A tyrosine on a surface loop, flanked by a tryptophan and a valine, is the landmark of this site on a low molecular weight phosphotyrosine protein phosphatase-like protein from Nicrophorus vespilloides. The binder is a helical miniprotein of 79 residues.

Target sequence: MSIAIDQSITKPLIYKYKNICRSPIAEAVLIYLIEKQYLCTLWYVDSAALGEGHVDSLPDPRAIQTLRKHSAARYLHRARQIHPSDFVKYDYIFGMDLNNISALKSQAKEVQNSKAKILLLGDYDPQGERIIRDPYNDDDLNGFEQCYQQCMRCCNAFLEQNPHTTG

Starting binder: SHRAEGREYLRRIRREFPDNPDMVVLGEALQEVIEDMEDIGKIQYAIRAARQAAHRHPEAEPLAQGVFALLAEIFRAQR

The two are predicted to dock like this:
């Protein structure tokens, strides 16, 4: 059987209770960059939430507004619940902060043949800011814009460090 | 032709998975590509829809992968 297998998949993890701000931005940005670079046949991006309480949560309106400002809101979609098979099927799983990474690694230890690389997205930031701060409690949109710009840097760097040849 | 293959896939999607939301989205995206096979944005959207359906629904995966292969051929022709 000759089926094209996705080589790399990126899934922003929504932290269980408050991660409706950063992860939608990161996911939308990564999809945007893939499409602008015509890499859609080489990459597949999905998102997954920890816990049932966040599976169908809408992104924060401020995240939506920020993405619309940058013409990237069309790449939003709802996260699904993370499943043990994600650690086997996907090449990369990104967390936004160290709590996300800890939770992902703990879950991966319970999965037979776990293969996904569990990475902190901010580790790709060429400006050295390793944590993508949650702007949930901000009074204005500046924190959301900073999150967007940081996600752009991190996702660009990730794609540059993991190049594909189009077939 | 790619258009004829696309129409056959569209018929199968609608017949075999009428109640699967991700396959319905894929069918709609495929129809838009059939109607304008030079629109790279619609092609890329349809490719993402096909991959999502294949990844999320094992029962639809063979059909969704067939649609992806066709869309990838159309995509390569436009680059």
């Amino acid at each position: 059987m000759s089926i094209a297998i996705d080589q790399s998949i990126t899934k922003p993890l929504i932290y269980k209770y408050k991660n409706i701000c950063r992860s939608p931005i990161a996911e939308a940005v990564l999809i945007y960059l893939i499409e602008k670079q015509y890499l859609c046949t080489l990459w597949y991006v999905d998102s997954a939430a920890l816990g049932e309480g966040h599976v169908d949560s809408l992104p924060d309106p401020r995240a939506i507004q920020t993405l619309r400002k940058h013409s990237a809101a069309r790449y939003l979609h709802r996260a699904r619940q993370i499943h043990p098979s994600d650690f086997v099927k996907y090449d990369y799983i990104f967390g936004m902060d160290l709590n996300n990474i800890s939770a992902l690694k703990s879950q991966a230890k319970e999965v037979q043949n776990s293969k996904a690389k569990i990475l902190l997205l901010g580790d790709y930031d060429p400006q050295g800011e390793r944590i993508i701060r949650d702007p949930y409690n901000d009074d204005d949109l500046n924190g959301f814009e900073q999150c967007y710009q940081q996600c752009m840097r991190c996702c660009n760097a990730f794609l540059e460090q993991n190049p594909h040849t189009t077939g | 032709s790619h258009r004829a293959e696309g129409r056959e896939y569209l018929r199968r999607i609608r017949r075999e998975f009428p109640d699967n939301p991700d396959m319905v989205v894929l069918g709609e995206a495929l129809q838009e590509v059939i109607e304008d096979m030079e629109d790279i944005g619609k092609i890329q959207y349809a490719i993402r829809a096909a991959r999502q359906a294949a990844h999320r629904h094992p029962e639809a995966e063979p059909l969704a992968q067939g649609v992806f292969a066709l869309l990838a051929e159309i995509f390569r022709a436009q680059r």

All structures here are computed, as is every verdict on whether binding rises, falls or holds; nothing is measured. Each variant applies its swaps to the running best binder, initially the starting design, which meets the target through helix 3 (including positions 40 to 56) and helix 4 (including 68 to 78).

## Variant 1: positions 40 and 44

As for Ile40→Val + Gln44→Ile, the binder is predicted to end up binding far worse. Ile40 originally rests against target Tyr38, while Gln44 lies along target Glu35 and Cys40 and hydrogen-bonds to the Glu35 backbone. Valine shortens the first contact and isoleucine cannot make that bond, but with no reliable docked model, either could be responsible.

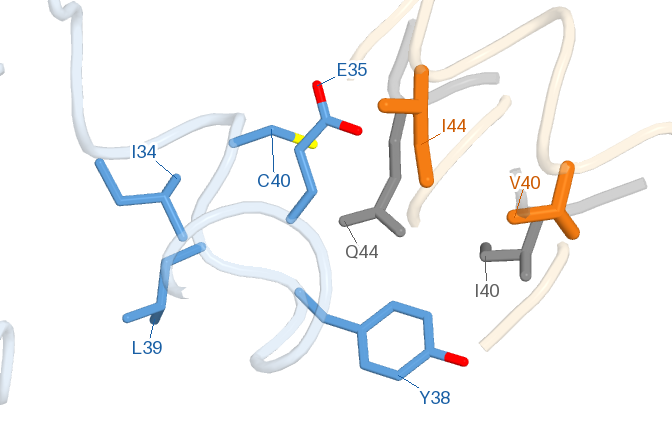
Ile40→Val + Gln44→Ile near target Glu35, Tyr38 and Cys40, with old side chains gray, new ones orange and target residues blue. Each close-up shows one of several predicted models, with close polar atoms joined by dashes; the text goes by what most predictions agree on, which may be fewer bonds.

## Variant 2: positions 48 and 75

The Arg48→Lys + Phe75→Arg variant, set against the running best, is a much weaker binder in the prediction. Arg48 forms a salt bridge with target Glu35, and Phe75 covers target Tyr38, Cys40 and Thr41. The variant cannot be placed with confidence; lysine's shorter reach and a charge on that uncharged patch are both plausible costs.

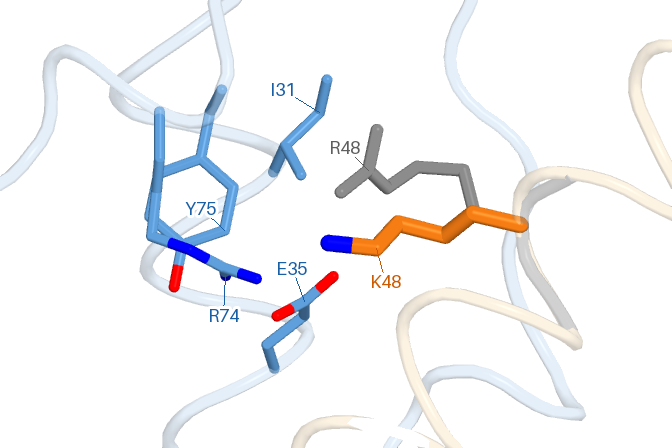
Arg48→Lys, laid onto the earlier design's pose, with target Ile31, Glu35, Arg74 and Tyr75.

## Variant 3: positions 52 and 79

Gln52→Arg + Arg79→Gln makes predicted binding essentially no different. Position 52 trades contact with target Tyr44 for target His77, and the binder's last residue loses its hydrogen bond to target Thr166. Either these contacts matter little or the effects cancel. The running best stays.

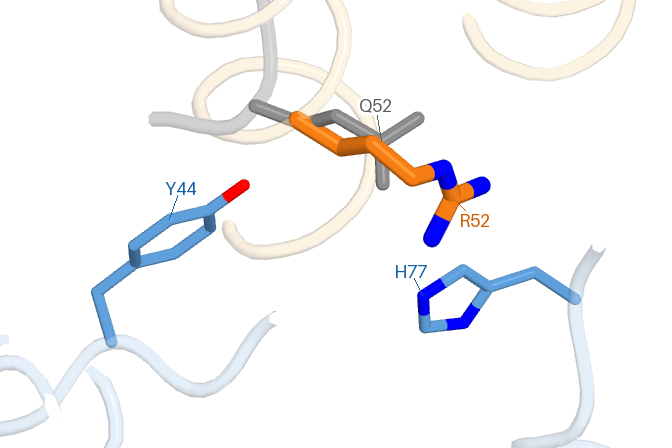
Gln52→Arg with target Tyr44 and His77.

## Variant 4: positions 44 and 56

The Gln44→Val + Arg56→Met change is predicted to hurt binding badly. Valine cannot reproduce Gln44's backbone hydrogen bond, and methionine cannot keep Arg56's salt bridge to target Asp46. No dependable complex emerges to tell these losses apart.

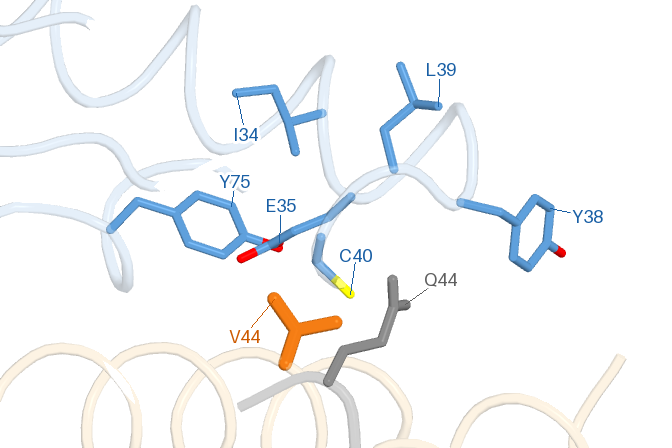
Gln44→Val with target Glu35, Tyr38 and Cys40.

## Variant 5: position 56

With Arg56→Tyr, the binder is expected to bind about as well as before. Arginine pairs with target Asp46 but sits close to the likewise positive target Arg80. Tyrosine hydrogen-bonds to both, while binder Gln52 slips off target Tyr44. Relief from repulsion may offset the lost salt bridge, and the swap is not kept.

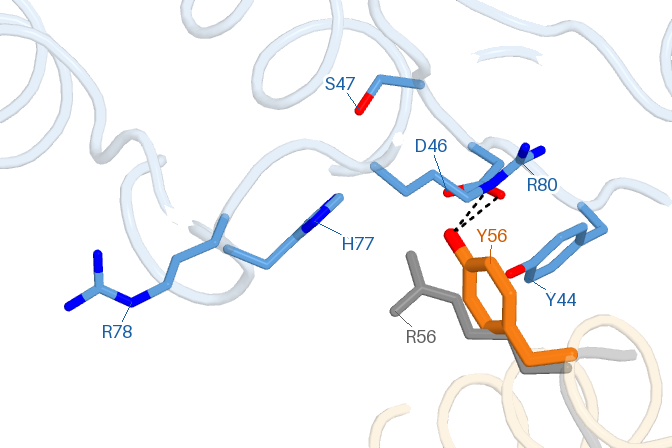
Arg56→Tyr with target Tyr44, Asp46 and Arg80.

## Variant 6: positions 44 and 48

The Gln44→Leu + Arg48→Lys variant is computed to be a far weaker binder than the running best. Both original residues engage target Glu35, one through its backbone and one through its charge. Disturbing them together may loosen this end of helix 3, though the docking is too uncertain to show it.

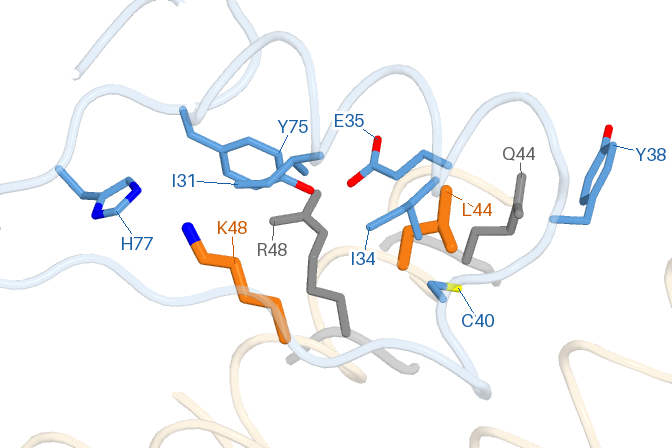
Gln44→Leu + Arg48→Lys with target Ile31, Glu35, Cys40 and Tyr75.

## Variant 7: positions 45 and 48

Tyr45→Ser + Arg48→Leu makes modelled binding much weaker. Tyr45 only grazes target Glu35 and Arg74, whereas Arg48 supplies a salt bridge and leans on target Ile31 and Tyr75. That makes the arginine the likelier loss, but the variant has no trustworthy pose to confirm this.

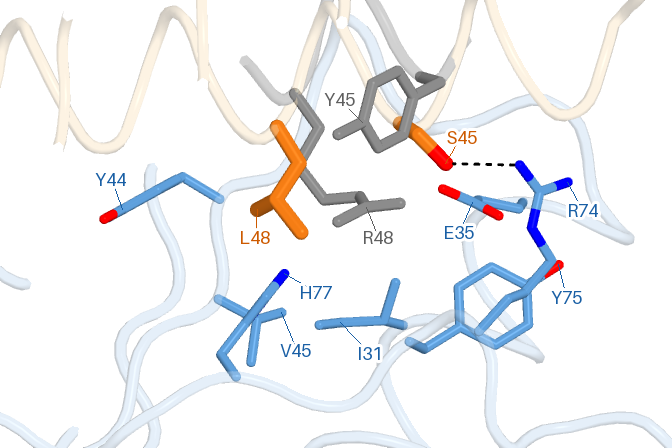
Tyr45→Ser + Arg48→Leu with target Ile31, Glu35, Arg74 and Tyr75.

## Variant 8: position 51

The Arg51→Gln change helps predicted binding. Both side chains lie against target Tyr44, but the hydrogen bond moves from the backbone of target Thr41 to that of Trp43. A shorter, neutral amide, able to donate and accept hydrogen bonds, seems to fit this stretch of backbone better. Gln51 joins the running best.

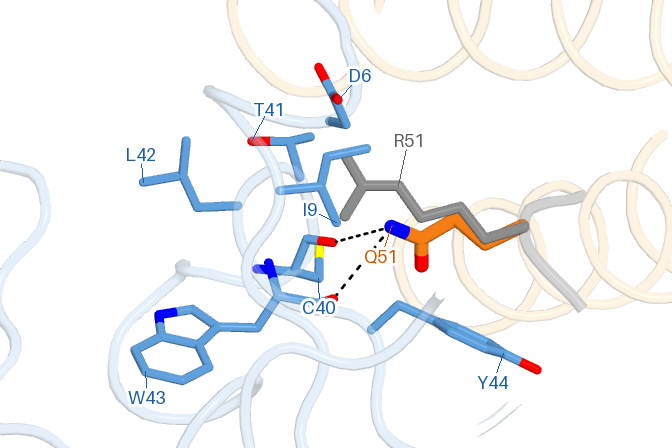
Arg51→Gln with target Thr41, Trp43 and Tyr44.

## Variant 9: position 75

As for Phe75→Ala, the binder ends up binding worse in the model. Alanine cannot reach target Tyr38, Cys40 and Thr41, which the ring covers. Binder Gln44 and Ile47 pick up contacts with that patch, though Gln44 loses its bond to the target Glu35 backbone. This lone swap suggests that the ring's bulk is useful.

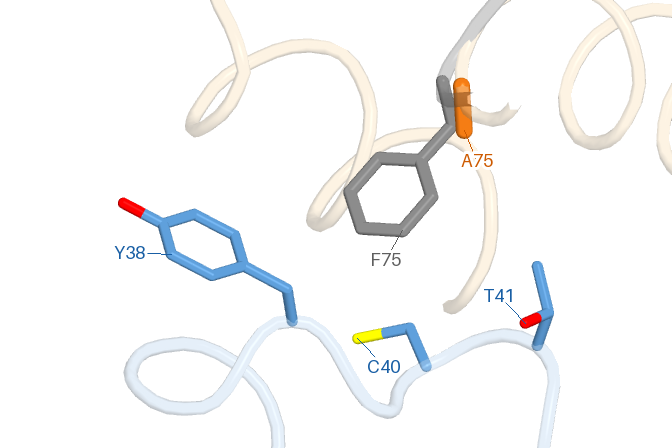
Phe75→Ala with target Tyr38, Cys40 and Thr41.

## Variant 10: positions 44 and 52

Set against the running best, Gln44→Arg + Gln52→Asn gives a much weaker predicted binder. Arg44 keeps the backbone bond to target Glu35 but leaves Cys40, and Asn52 gains a hydrogen bond to target Tyr44. Elsewhere, binder Ile40 parts from target Tyr38, and binder Arg56 from target Asp46. Preserving one hydrogen bond appears insufficient when the surrounding fit shifts.

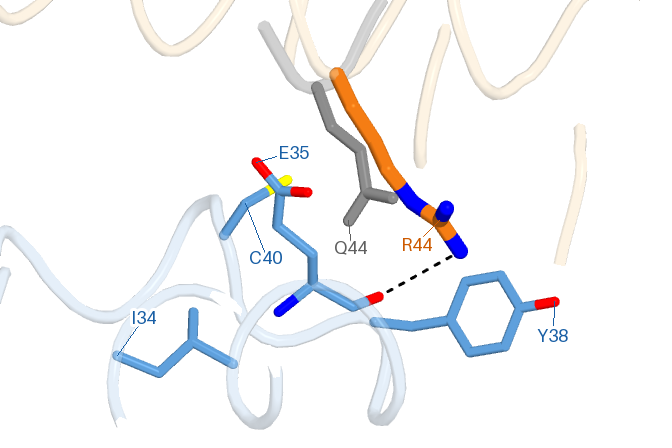
Gln44→Arg with target Glu35, Tyr38 and Cys40.

## Variant 11: positions 68 and 75

Phe68→Tyr + Phe75→Leu makes binding far weaker, by prediction. Phe68 sits against target Ile9, which Tyr68 merely brushes. Leu75 loses target Tyr38 and only skims Cys40 and Thr41. Both helix 4 contacts loosen, so hydrophobicity probably needs the right shape to go with it.

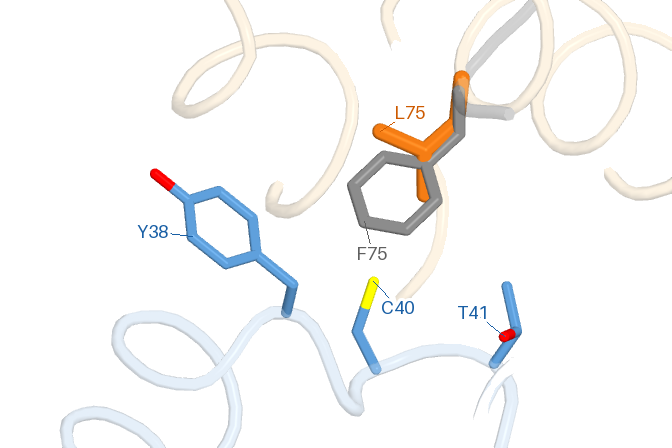
Phe75→Leu with target Tyr38, Cys40 and Thr41.

## Variant 12: positions 51 and 52

The Gln51→Pro + Gln52→Ile change sharply hurts computed binding, and no credible complex is found. Proline removes the amide that bonds to the target Trp43 backbone and tends to kink helices. It is the likelier cause, since Gln52 has only a glancing contact with target Tyr44.

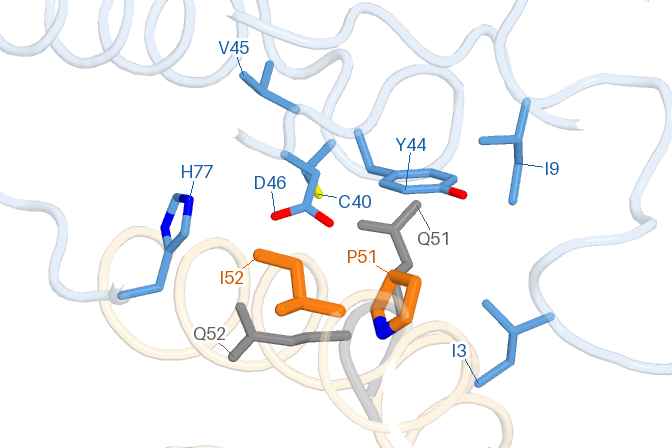
Gln51→Pro + Gln52→Ile with target Cys40, Tyr44 and Asp46.

## Variant 13: positions 75 and 78

With Phe75→Tyr + Gln78→Val, the binder is predicted to bind better. Tyr75 covers target Tyr38, Cys40 and Thr41 just as phenylalanine does, and neither residue at 78 keeps in touch with the target. The contacts do not explain the gain, and neither swap can claim it alone. Both are carried forward.

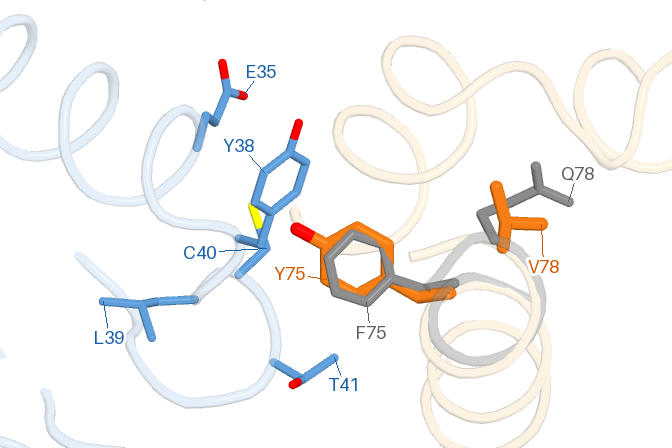
Phe75→Tyr + Gln78→Val with target Tyr38, Cys40 and Thr41.

## Variant 14: positions 51 and 68

The Gln51→Asp + Phe68→Arg variant is modelled as a far weaker binder than the running best. Gln51 by now bonds to the backbone of target Cys40 and Trp43; aspartate, shorter and lacking a donor, loses those bonds. Arg68 stays on target Ile9 and bonds to the Thr41 backbone, but gives up the ring's contact with Ile5. Polar and nonpolar fit may both suffer.

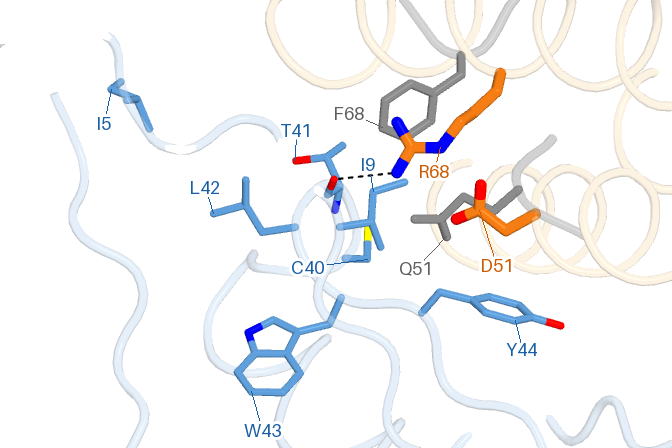
Gln51→Asp + Phe68→Arg with target Ile5, Ile9, Cys40, Thr41 and Trp43.

## Variant 15: positions 52 and 56

Gln52→Arg + Arg56→Tyr makes predicted binding stronger. In the running best, Gln52 hardly meets target Tyr44 and Arg56 no longer holds any lasting contact. Now Arg52 lies along Tyr44, hydrogen-bonds to it and forms a salt bridge with target Asp46. Tyr56 nestles against target Tyr44 and Arg80, bonding to Asp46, Arg80 and Tyr90.

Each swap appeared earlier in a neutral variant. Together they may let arginine serve Asp46 while an uncharged ring faces Arg80, though the swaps kept since then could also matter. Both enter the running best.

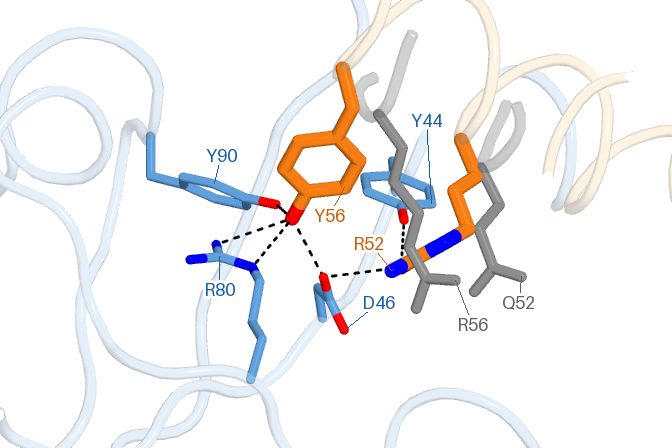
Gln52→Arg + Arg56→Tyr with target Tyr44, Asp46, Arg80 and Tyr90.

## Variant 16: positions 48 and 51

The Arg48→Glu + Gln51→Arg change is expected to hurt binding severely. Arg48 now pairs with target Glu27, so glutamate would put like charges together, while position 51 reverts to the less favored arginine. Both probably contribute, although the variant's placement remains unresolved.

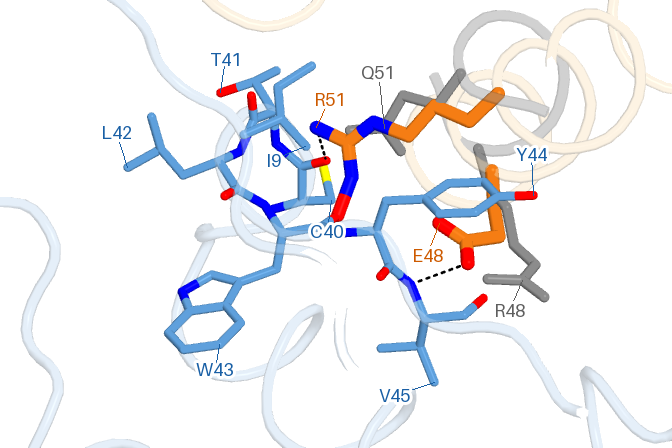
Arg48→Glu + Gln51→Arg with target Cys40, Trp43, Tyr44 and Val45.

## Variant 17: positions 48 and 51

As for Arg48→Lys + Gln51→Lys, the binder ends up with far worse predicted binding. Lys48 keeps arginine's bond to the target Val45 backbone but loses target Glu27 and Tyr44. Lys51 retains glutamine's backbone partners and adds target Thr41, yet binder Ile47 loses Thr41 and binder Arg52 its bond to Tyr44. Charge alone seems a poor substitute for side-chain shape.

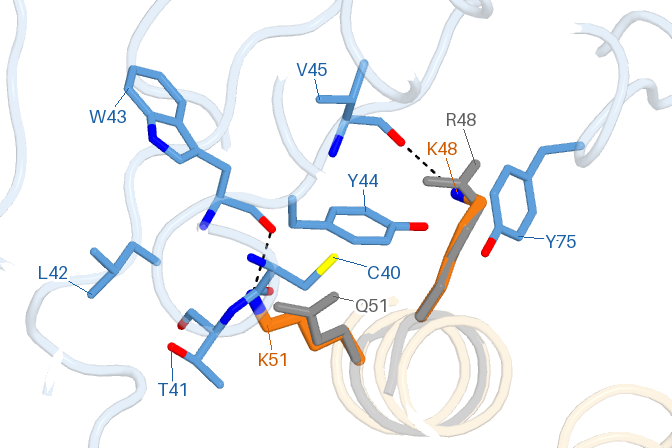
Arg48→Lys + Gln51→Lys with target Cys40, Thr41, Trp43, Tyr44, Val45 and Tyr75.

## The resulting design

The overall best is variant 15, carrying Arg51→Gln + Gln52→Arg + Arg56→Tyr + Phe75→Tyr + Gln78→Val. It is predicted to bind far better than the start, with a confidently modelled interface.

Final binder: SHRAEGREYLRRIRREFPDNPDMVVLGEALQEVIEDMEDIGKIQYAIRAAQRAAHYHPEAEPLAQGVFALLAEIYRAVR

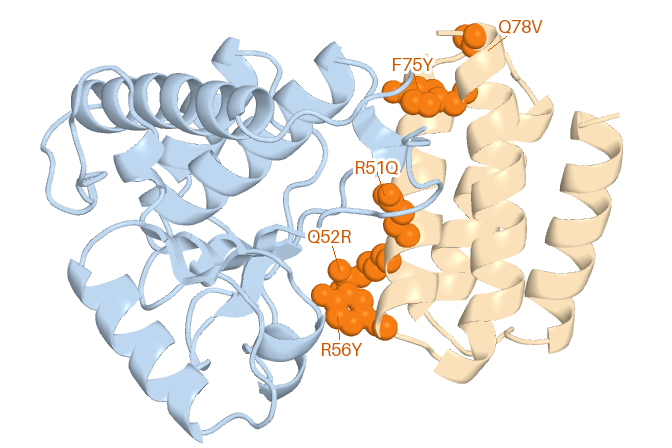
The whole final complex, with the target pale blue, the binder pale orange and side chains that differ from the start as orange spheres.

## What this target wants

The predictions favor surrounding target Tyr44 with binder positions 48, 51, 52, 55 and 56. They prefer a neutral amide at 51 for the target's backbone, and arginine at 52 together with tyrosine at 56 for target Asp46 and Arg80. His55, never varied, also reaches target Lys11, Lys89 and Tyr90.

They also favor keeping Gln44 against target Glu35 and Cys40, Arg48 within reach of target Glu27, and Phe68 by target Thr41. Every variant altering these binder residues fares much worse, although each carries a second swap. Binder position 75 suits an aromatic ring over target Tyr38, Cys40 and Thr41, a patch it shares with binder Ile40 and Ile47.

The predictions discourage small or aliphatic residues at 75, charge or proline at 51, and treating lysine as interchangeable with arginine at 48.